# Fitting a minibinder to a strand edge on YdfG

This site asks one small protein to satisfy several kinds of chemistry. A β-strand presents backbone groups that need hydrogen-bond partners, while the helices on either side mix hydrophobic side chains with charged ones, which are costly to bury unpaired. The target is YdfG, an NADP-dependent 3-hydroxy acid dehydrogenase from Verrucomicrobiota, and the sequence used may be only one domain of it.

Target sequence: MKLDERNALITGASAGIGREFARQLAGRARSLILVARREDRLSEVRDKLTQQRPSLTVHIRSTDLANLSEVEELTTWLEQENIHVDLLINNAGLGDSGPFAASDPRRNEQMMLVNMVALTSLTRRLLPQMIARKRGGILNVSSSAGFLPIPEFAVYAATKAYVTSFSEALRAERVHSLSRPGAN

Starting minibinder, 69 residues: GDEELLKGMEEVQRKADEAHAKIIERYKKGEITTKEELAKEAIKAFLDTLNDSKLNPGVFVFKLPFPEN

A model of the two together, with the target as the first chain:
């Protein structure tokens, strides 16, 4: 499948890895939907990308992915705007390190909400329409830290192990669904 | 048929993982010198693998070569 003429949604798109995904997709995609907390940073990314490629459509949506109501509003907004996502990049992620007994419980909760819950929610909302259209894909960003237990990364590593296991299970399930009569 | 689709989806992920592993080796050898360059190369290799696929992509995993902040 070519990435050309795809509508790609990227979470955590205003900085770091997410911004780099956006930069590299900008030359290939039909449109980008950039999601992050900081609207001003999203606007900077959009303006630079559209200066470089005026035919590229870039939507921005400020969303705190640790806030489940805002995740719901994001998916409602996509429906209201008739934006059909062909590639979901669940890139948004939070990290932390240090002895668990001294960790910040609020940071631990935010890591779980962003790294696992928001990713799962967006996947659950967008995957059915991709299946119905027979068009789309989901790229879930994990880490090698999620492969084995790592001291002082307990919550972070566990959230990335979740992402890997969840994504592998869904990939296997998609193949089985395609093999069943009428499953499309 | 169905067996070919399963092999195709698994093959896309396997090729992406192989490309990722080669980028990590280049970083370890000093051919890629910063984490920023490492991330750029890893993203490019993954997106190129997806774009070269003749099968519909399913659900795929991209593994960061370093922890997030």
């Amino acid at each position: 499948m070519k990435l050309d003429e795809r509508n790609a949604l990227i979470t955590g798109a205003s900085a770091g890895i997410g911004r780099e995904f956006a930069r590299q997709l900008a030359g290939r995609a039909r449109s980008l939907i950039l999601v992050a907390r900081r609207e001003d940073r999203l606007s900077e990314v959009r303006d630079k990308l559209t200066q470089q490629r005026p035919s590229l459509t870039v939507h921005i949506r400020s969303t705190d992915l640790a806030n489940l109501s805002e995740v719901e509003e994001l998916t409602t907004w996509l429906e209201q705007e008739n934006i059909h996502v062909d590639l979901l990049i669940n890139n948004a992620g939070l990290g932390d390190s240090g002895p668990f007994a001294a960790s910040d419980p609020r940071r631990n909760e935010q890591m779980m909400l962003v790294n696992m819950v928001a990713l799962t929610s967006l996947t659950r909302r967008l995957l059915p329409q991709m299946i119905a259209r027979k068009r789309g894909g989901i790229l879930n960003v994990s880490s090698s830290a999620g492969f084995l237990p790592i001291p002082e990364f307990a919550v972070y590593a566990a959230t990335k192990a979740y992402v890997t296991s969840f994504s592998e299970a869904l990939r296997a399930e998609r193949v089985h669904s395609l093999s069943r009569p009428g499953a499309n | 048929g169905d067996e070919e689709l399963l092999k195709g989806m698994e093959e896309v992920q396997r090729k992406a993982d192989e490309a990722h592993a080669k980028i990590i080796e280049r970083y370890k050898k000093g051919e890629i010198t910063t984490k920023e360059e490492l991330a750029k190369e890893a993203i490019k290799a993954f997106l190129d693998t997806l774009n070269d696929s003749k099968l519909n992509p399913g659900v795929f995993v991209f593994k960061l070569p370093f922890p997030e902040n």

Every structure here is a prediction, and each statement about binding is drawn from those predictions without measurement.

The binder starts with its first helix against target R171 and V175, and its second against target F21 and Q24. Its strand pairs with target I138 to S144, and its tail reaches target Y156 and K160. Mutations always refer to the binder, and each design is compared with the working design, the best so far.

## K40R + F46M

This pair is predicted to improve binding and becomes the working design. Both mutations lie in the second helix. Like the lysine, R40 rests on target E20 and hydrogen-bonds to Q24 through its backbone, though it also comes near the like charge of target R23. Flexible M46 takes over the aromatic ring's contact with target L139. Such similar contacts do not explain the gain, and neither mutation can be credited alone.

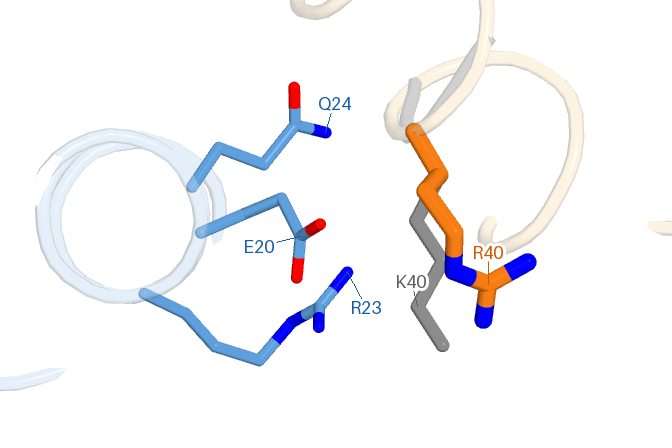
K40R beside target E20, R23 and Q24, with the old side chain gray, the new one orange and target residues blue. Here and below, any dashes link polar atoms that lie close in one sampled model; the text goes by what most predictions agree on, which may be fewer bonds.

## S53V + K63Y

Predicted binding is essentially unchanged, so the working design stays. In the loop, V53 keeps serine's backbone bond to target M1. On the strand, Y63 adds target S142 to lysine's contacts with S143 and F147, while binder P67 leaves target F153 and Y156. The new packing may simply offset the old.

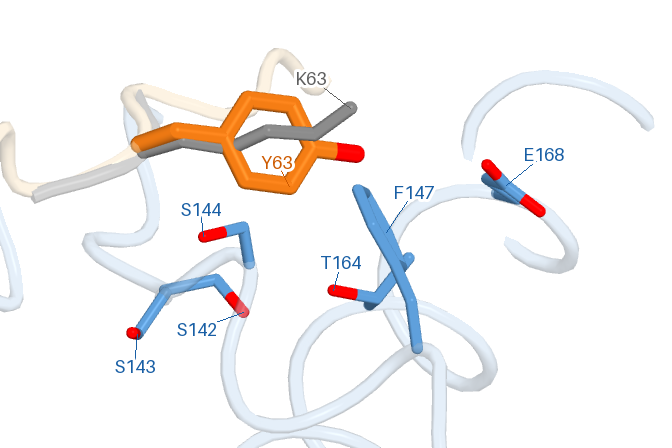
K63Y near target S142, S143 and F147.

## E68S + N69G

The design ranks about level and is not kept. Trimming the tail removes E68's salt bridge to target K160 and its side-chain bond to Y156, along with N69's backbone bonds to target G95 and R107. S68 still reaches Y156 through its backbone. These polar links may be worth little because water can serve the same groups.

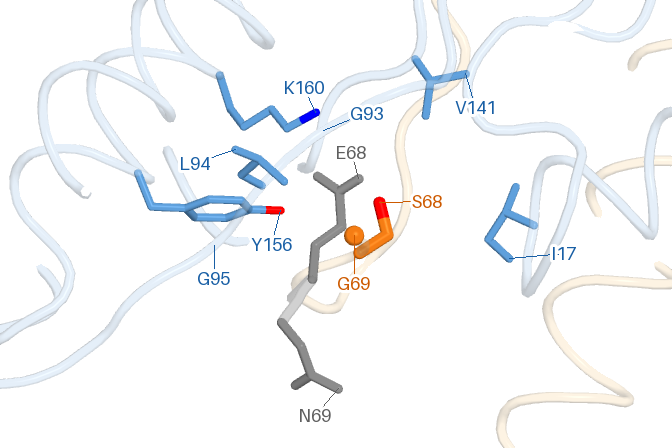
E68S + N69G near target G93, G95, Y156 and K160.

## E10D + F60Y

The model finds this pair about as likely to bind, and it is set aside. In the first helix, the shorter D10 loses glutamate's salt bridge to target R171. On the strand, Y60 gains contact with that arginine and preserves the backbone pairing with target I138 and N140, so the strand keeps its register.

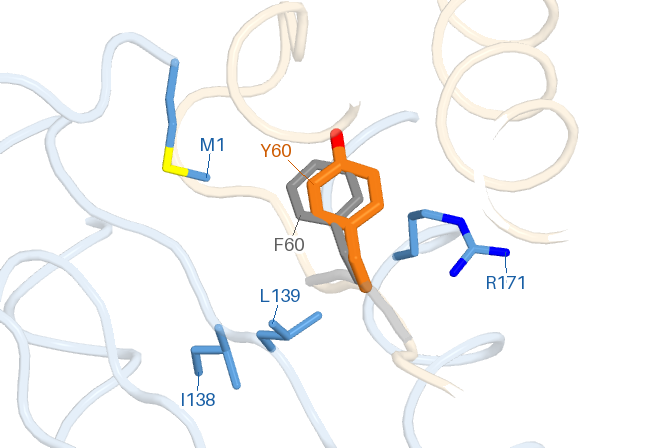
F60Y beside target I138, L139 and R171.

## A42L + V61I

This design is predicted to bind more tightly, and both mutations are carried forward. V61 only grazes the target, whereas I61, larger by a methylene and still β-branched, settles against target T164 and S167. Binder G58 also gains a backbone bond to target G136. Position 42, in the second helix, has no steady target contact before or after. Better filling at 61 is a plausible cause, but leucine could also be stabilizing the binder's fold.

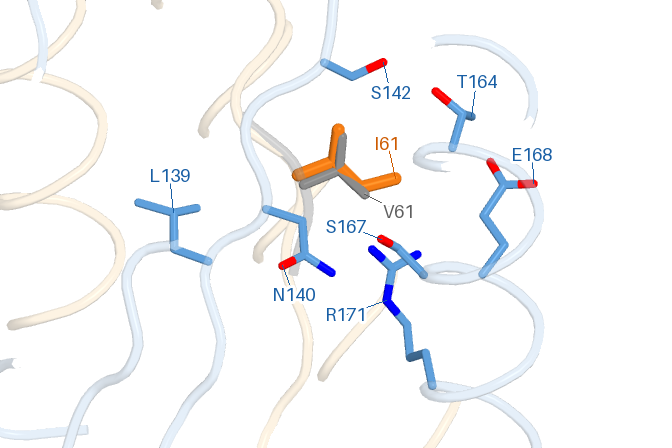
V61I beside target T164, S167 and the strand residues L139, N140 and S142.

## E68W

Tryptophan is expected neither to help nor to hurt, and E68 stays. The indole lies against target I17, giving up glutamate's links to target G93, Y156 and K160, and binder N69 loses its backbone bonds. The tail appears able to trade polar contacts for a hydrophobic one.

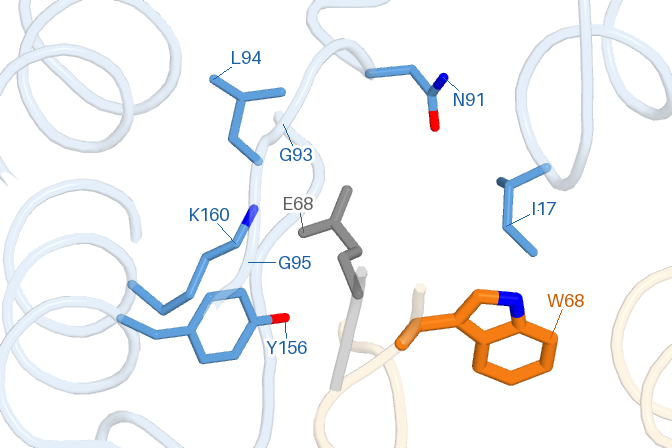
E68W with target I17, G93, Y156 and K160.

## L50G

This mutation is predicted to impair binding severely and is dropped. L50, late in the second helix, makes a backbone hydrogen bond to target M1, which G50 hardly reaches. Farther away, binder M9 and Q13 lose target R171, and binder R40 loses target E20. Glycine could form the same backbone bond, so the likelier cause is a loosened helix or lost internal packing that shifts the whole binder.

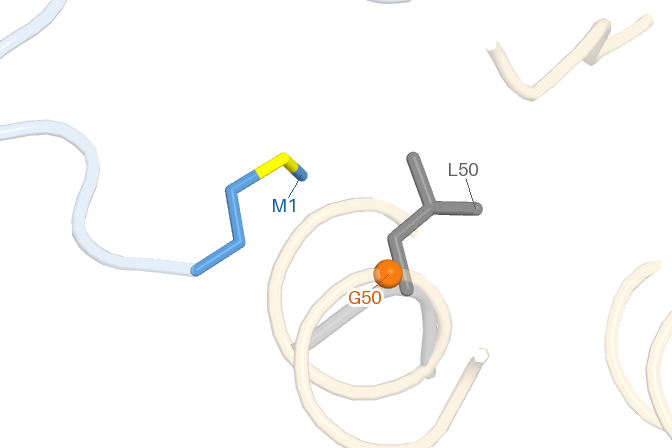
L50G near target M1, with the old binder laid onto the new pose.

## K63I

The ranking hardly moves, and K63 is retained. Here lysine only brushes the target, while isoleucine lies against target S143, S144 and F147. As with tyrosine, extra packing brings no net benefit. Binder L50's bond to target M1 also disappears, suggesting that this bond alone does not account for the cost of L50G.

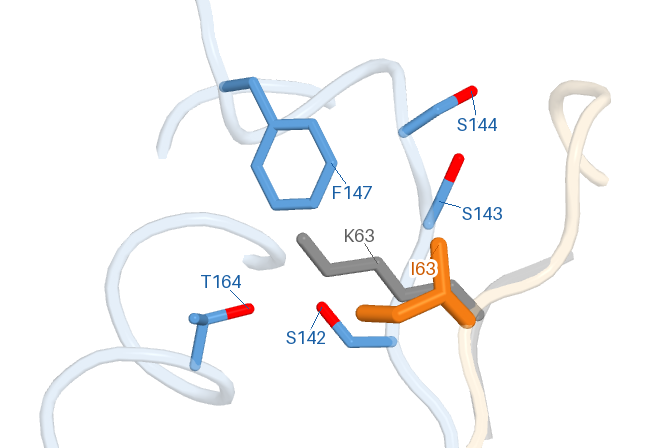
K63I against target S143, S144 and F147.

## P57R

Arginine is expected to help, and it joins the working design. At the start of the binder strand, proline touches target M130, K134, G136 and R174; arginine lies along K134, R135 and G136. Binder N56 gains backbone bonds to target R6 and G136, and binder D48 forms a salt bridge with target R28. Positive charge is an unlikely advantage beside basic residues. More plausibly, removing proline's ring frees the backbone to extend its pairing.

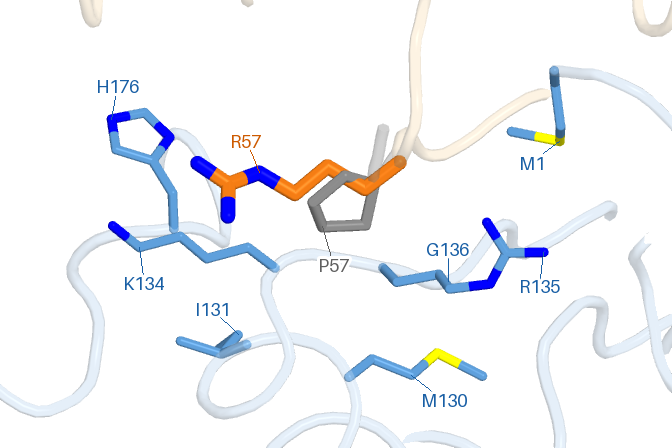
P57R beside target K134, R135 and G136.

## R40S + L47A

The pair ranks far lower and is discarded. S40 still touches target E20 and hydrogen-bonds to Q24. A47, also in the second helix, contacts target L3 and R28 but loses leucine's hold on F21 and L25, and the binder's first helix loses contacts with target R171. Uncovering the hydrophobic patch is the likelier cause, although the mutations are not tested separately.

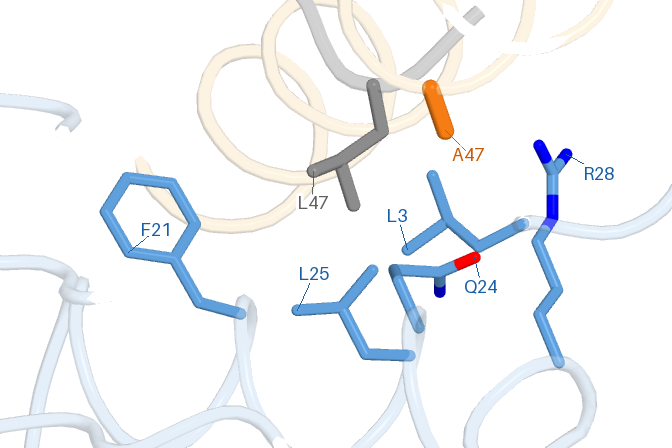
L47A facing target L3, F21, L25 and R28.

## N51Q + F60V

Binding is predicted to be weaker, so neither mutation is kept. Q51, at the end of the second helix, still touches target L3 but loses asparagine's hydrogen bond to its backbone. V60 maintains the strand pairing and touches target L139, while binder L55 loses its bond to target M1. Either the longer amide fits poorly or the missing ring leaves the binder less well packed.

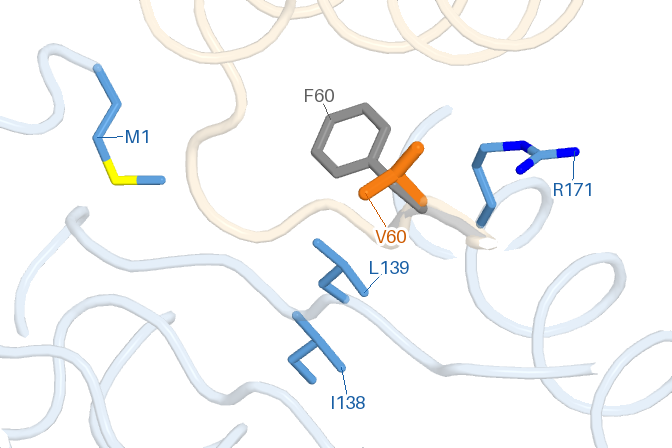
F60V beside target M1, I138 and L139.

## M46F + R57E

The model sees no real difference, and the working design stands. F46 covers target L139 as methionine does. E57 stays against target K134, leaves R135 and G136, and forms a salt bridge with R174. Tolerance of reversed charge fits the idea that losing proline matters more than gaining arginine.

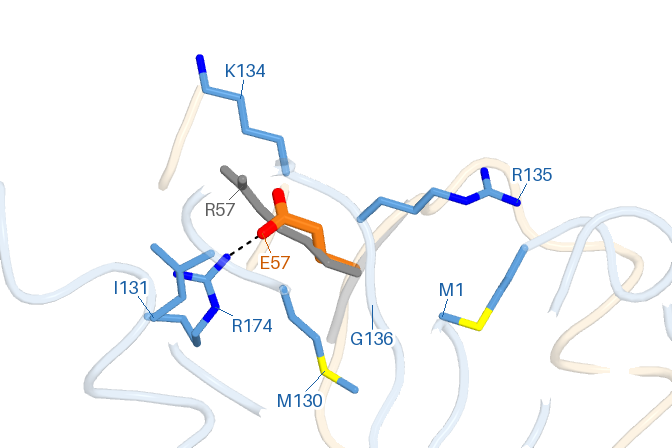
R57E near target K134, R135 and R174.

## K44S + E68F

This combination ranks alongside the working design without replacing it. In the second helix, S44 retains the bond to target Q24, which uses the binder's backbone. F68 exchanges glutamate's polar links for packing on target G95, D96 and F153. Again the tail finds an alternative of apparently similar value.

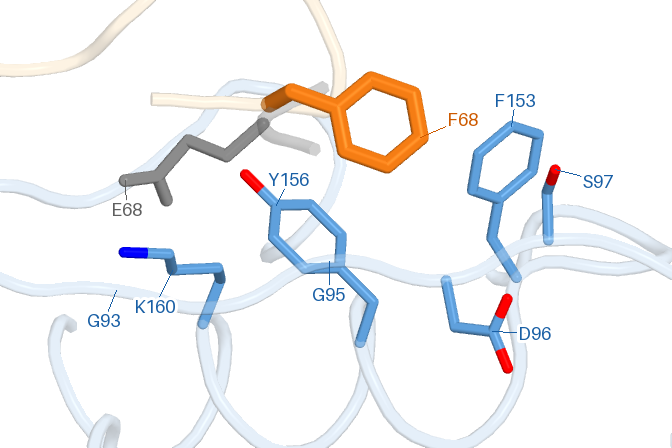
E68F near target G95, D96 and F153.

## R40E + R57A

Predicted binding holds steady, and both arginines stay. E40 keeps the packing on target E20 and the backbone bond to Q24, despite placing acid beside acid. A57 makes only glancing contact with target M1 and G136. Neither position seems to need a positive charge.

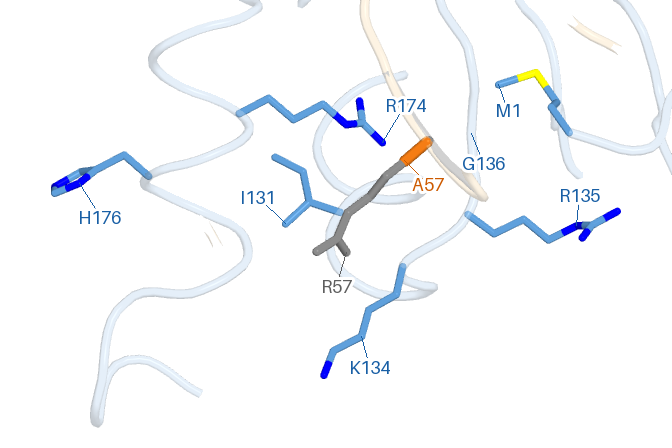
R57A beside target K134, R135 and G136.

## R40K + R57L

These mutations leave the design no more or less likely to bind, by the model, and are not adopted. K40 keeps the contacts with target E20 and Q24 without crowding R23. L57 turns toward target M130 and I131 while still touching G136. Position 57 thus appears to accept a hydrophobic side chain too.

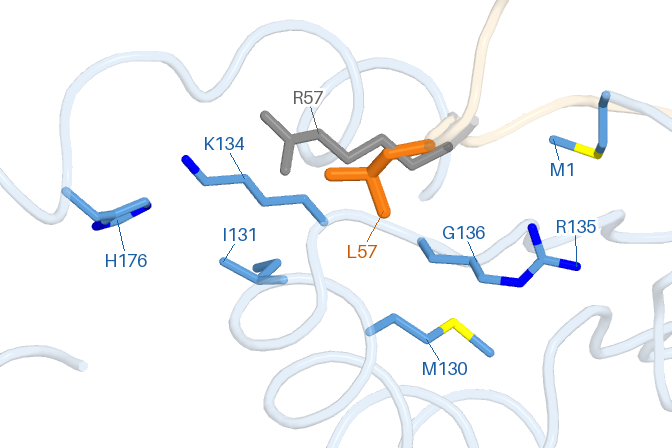
R57L near target M130, I131 and G136.

## D2S

No appreciable effect on binding is predicted, and D2 remains. Near the tip of the first helix, aspartate touches and hydrogen-bonds to target H176, whereas serine rests against target R174. This peripheral bond appears dispensable.

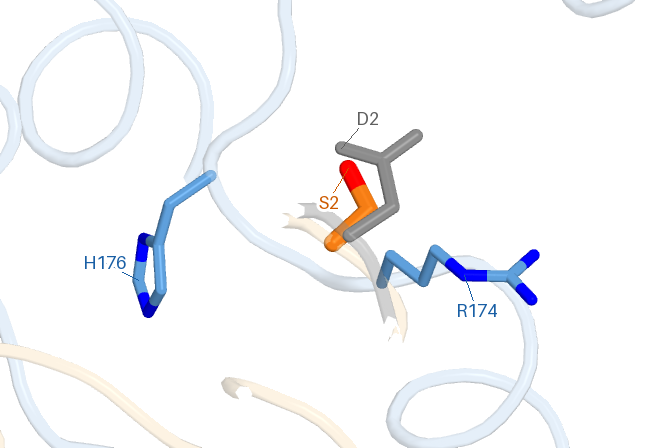
D2S beside target R174 and H176.

## M9Y + I43G

This design is much less likely to bind, by the model, and is rejected. In the first helix, Y9 keeps methionine's contact with target R171 and adds V175. In the second, I43 packs against target E20, F21 and Q24, but G43 only skims I17 and F21, and binder K44 loses its bond to Q24. Glycine probably leaves a cavity and weakens the helix, though tyrosine may share the blame.

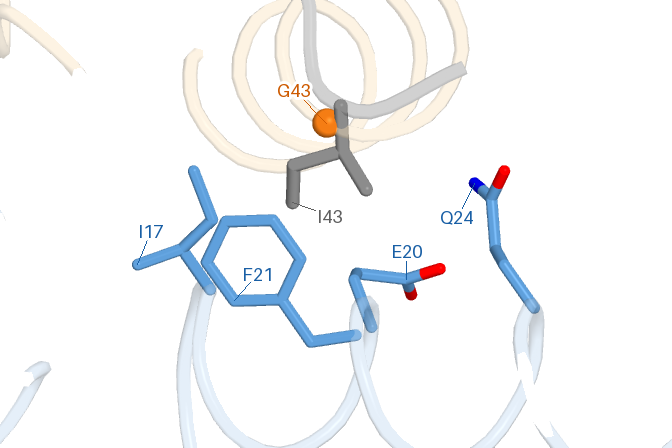
I43G facing target I17, E20, F21 and Q24.

## R57E + K63I

Together these mutations rank about the same as the working design, which is retained. E57 again forms a salt bridge with target R174, and I63 adds target S143 and S144 to lysine's contact with F147. Each has appeared in a neutral design, and combining them reveals no hidden benefit.

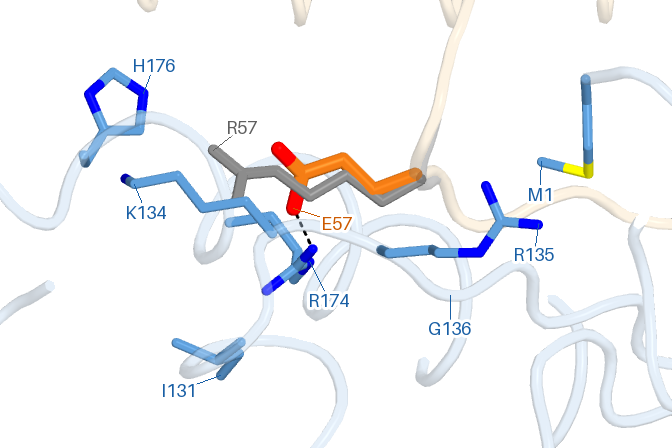
R57E near target K134, R135 and R174.

## The final design

The best design carries K40R + A42L + F46M + P57R + V61I. It ranks far higher than the start, with a confidently predicted interface.

Final sequence: GDEELLKGMEEVQRKADEAHAKIIERYKKGEITTKEELARELIKAMLDTLNDSKLNRGVFIFKLPFPEN

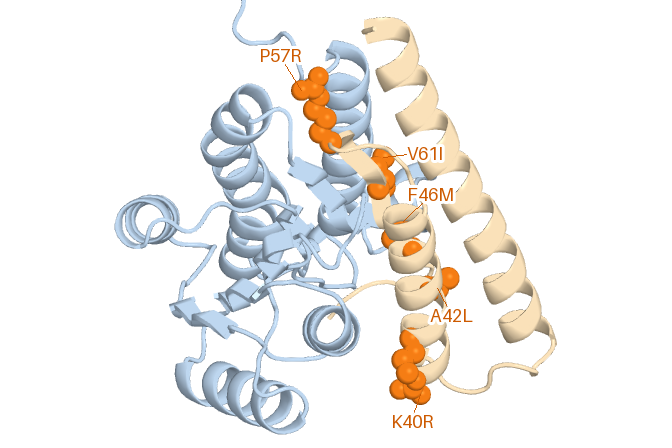
The final complex, with the target pale blue, the binder pale orange and side chains that differ from the start as orange spheres.

## What this target wants

The predictions favor a binder strand whose backbone pairs with target G136 to S144, through binder positions 56, 58, 60, 62 and 64. Proline is best avoided at 57, where arginine, glutamate, alanine and leucine all appear acceptable. The favored strand has an aromatic residue at 60 and isoleucine at 61, against target T164 and S167, although both preferences come from paired mutations. Binder V59, F62 and L64 supply hydrophobic packing but were never varied.

In the second helix, the predictions favor substantial aliphatic side chains: I43 and L47 over the target's F21 patch, and L50 near target M1. Every large predicted loss involves shrinking one of these to glycine or alanine, though only L50G is isolated. Position 46 takes methionine or phenylalanine against target L139, and asparagine is the safer choice at 51, where it reaches the backbone of target L3.

Positions 2, 40, 44, 53, 63, 68 and 69 appear tolerant, and new salt bridges or extra packing at the margins bring no clear predicted gain. The models favor keeping the hydrophobic face of the helix filled and the strand free to pair along its length.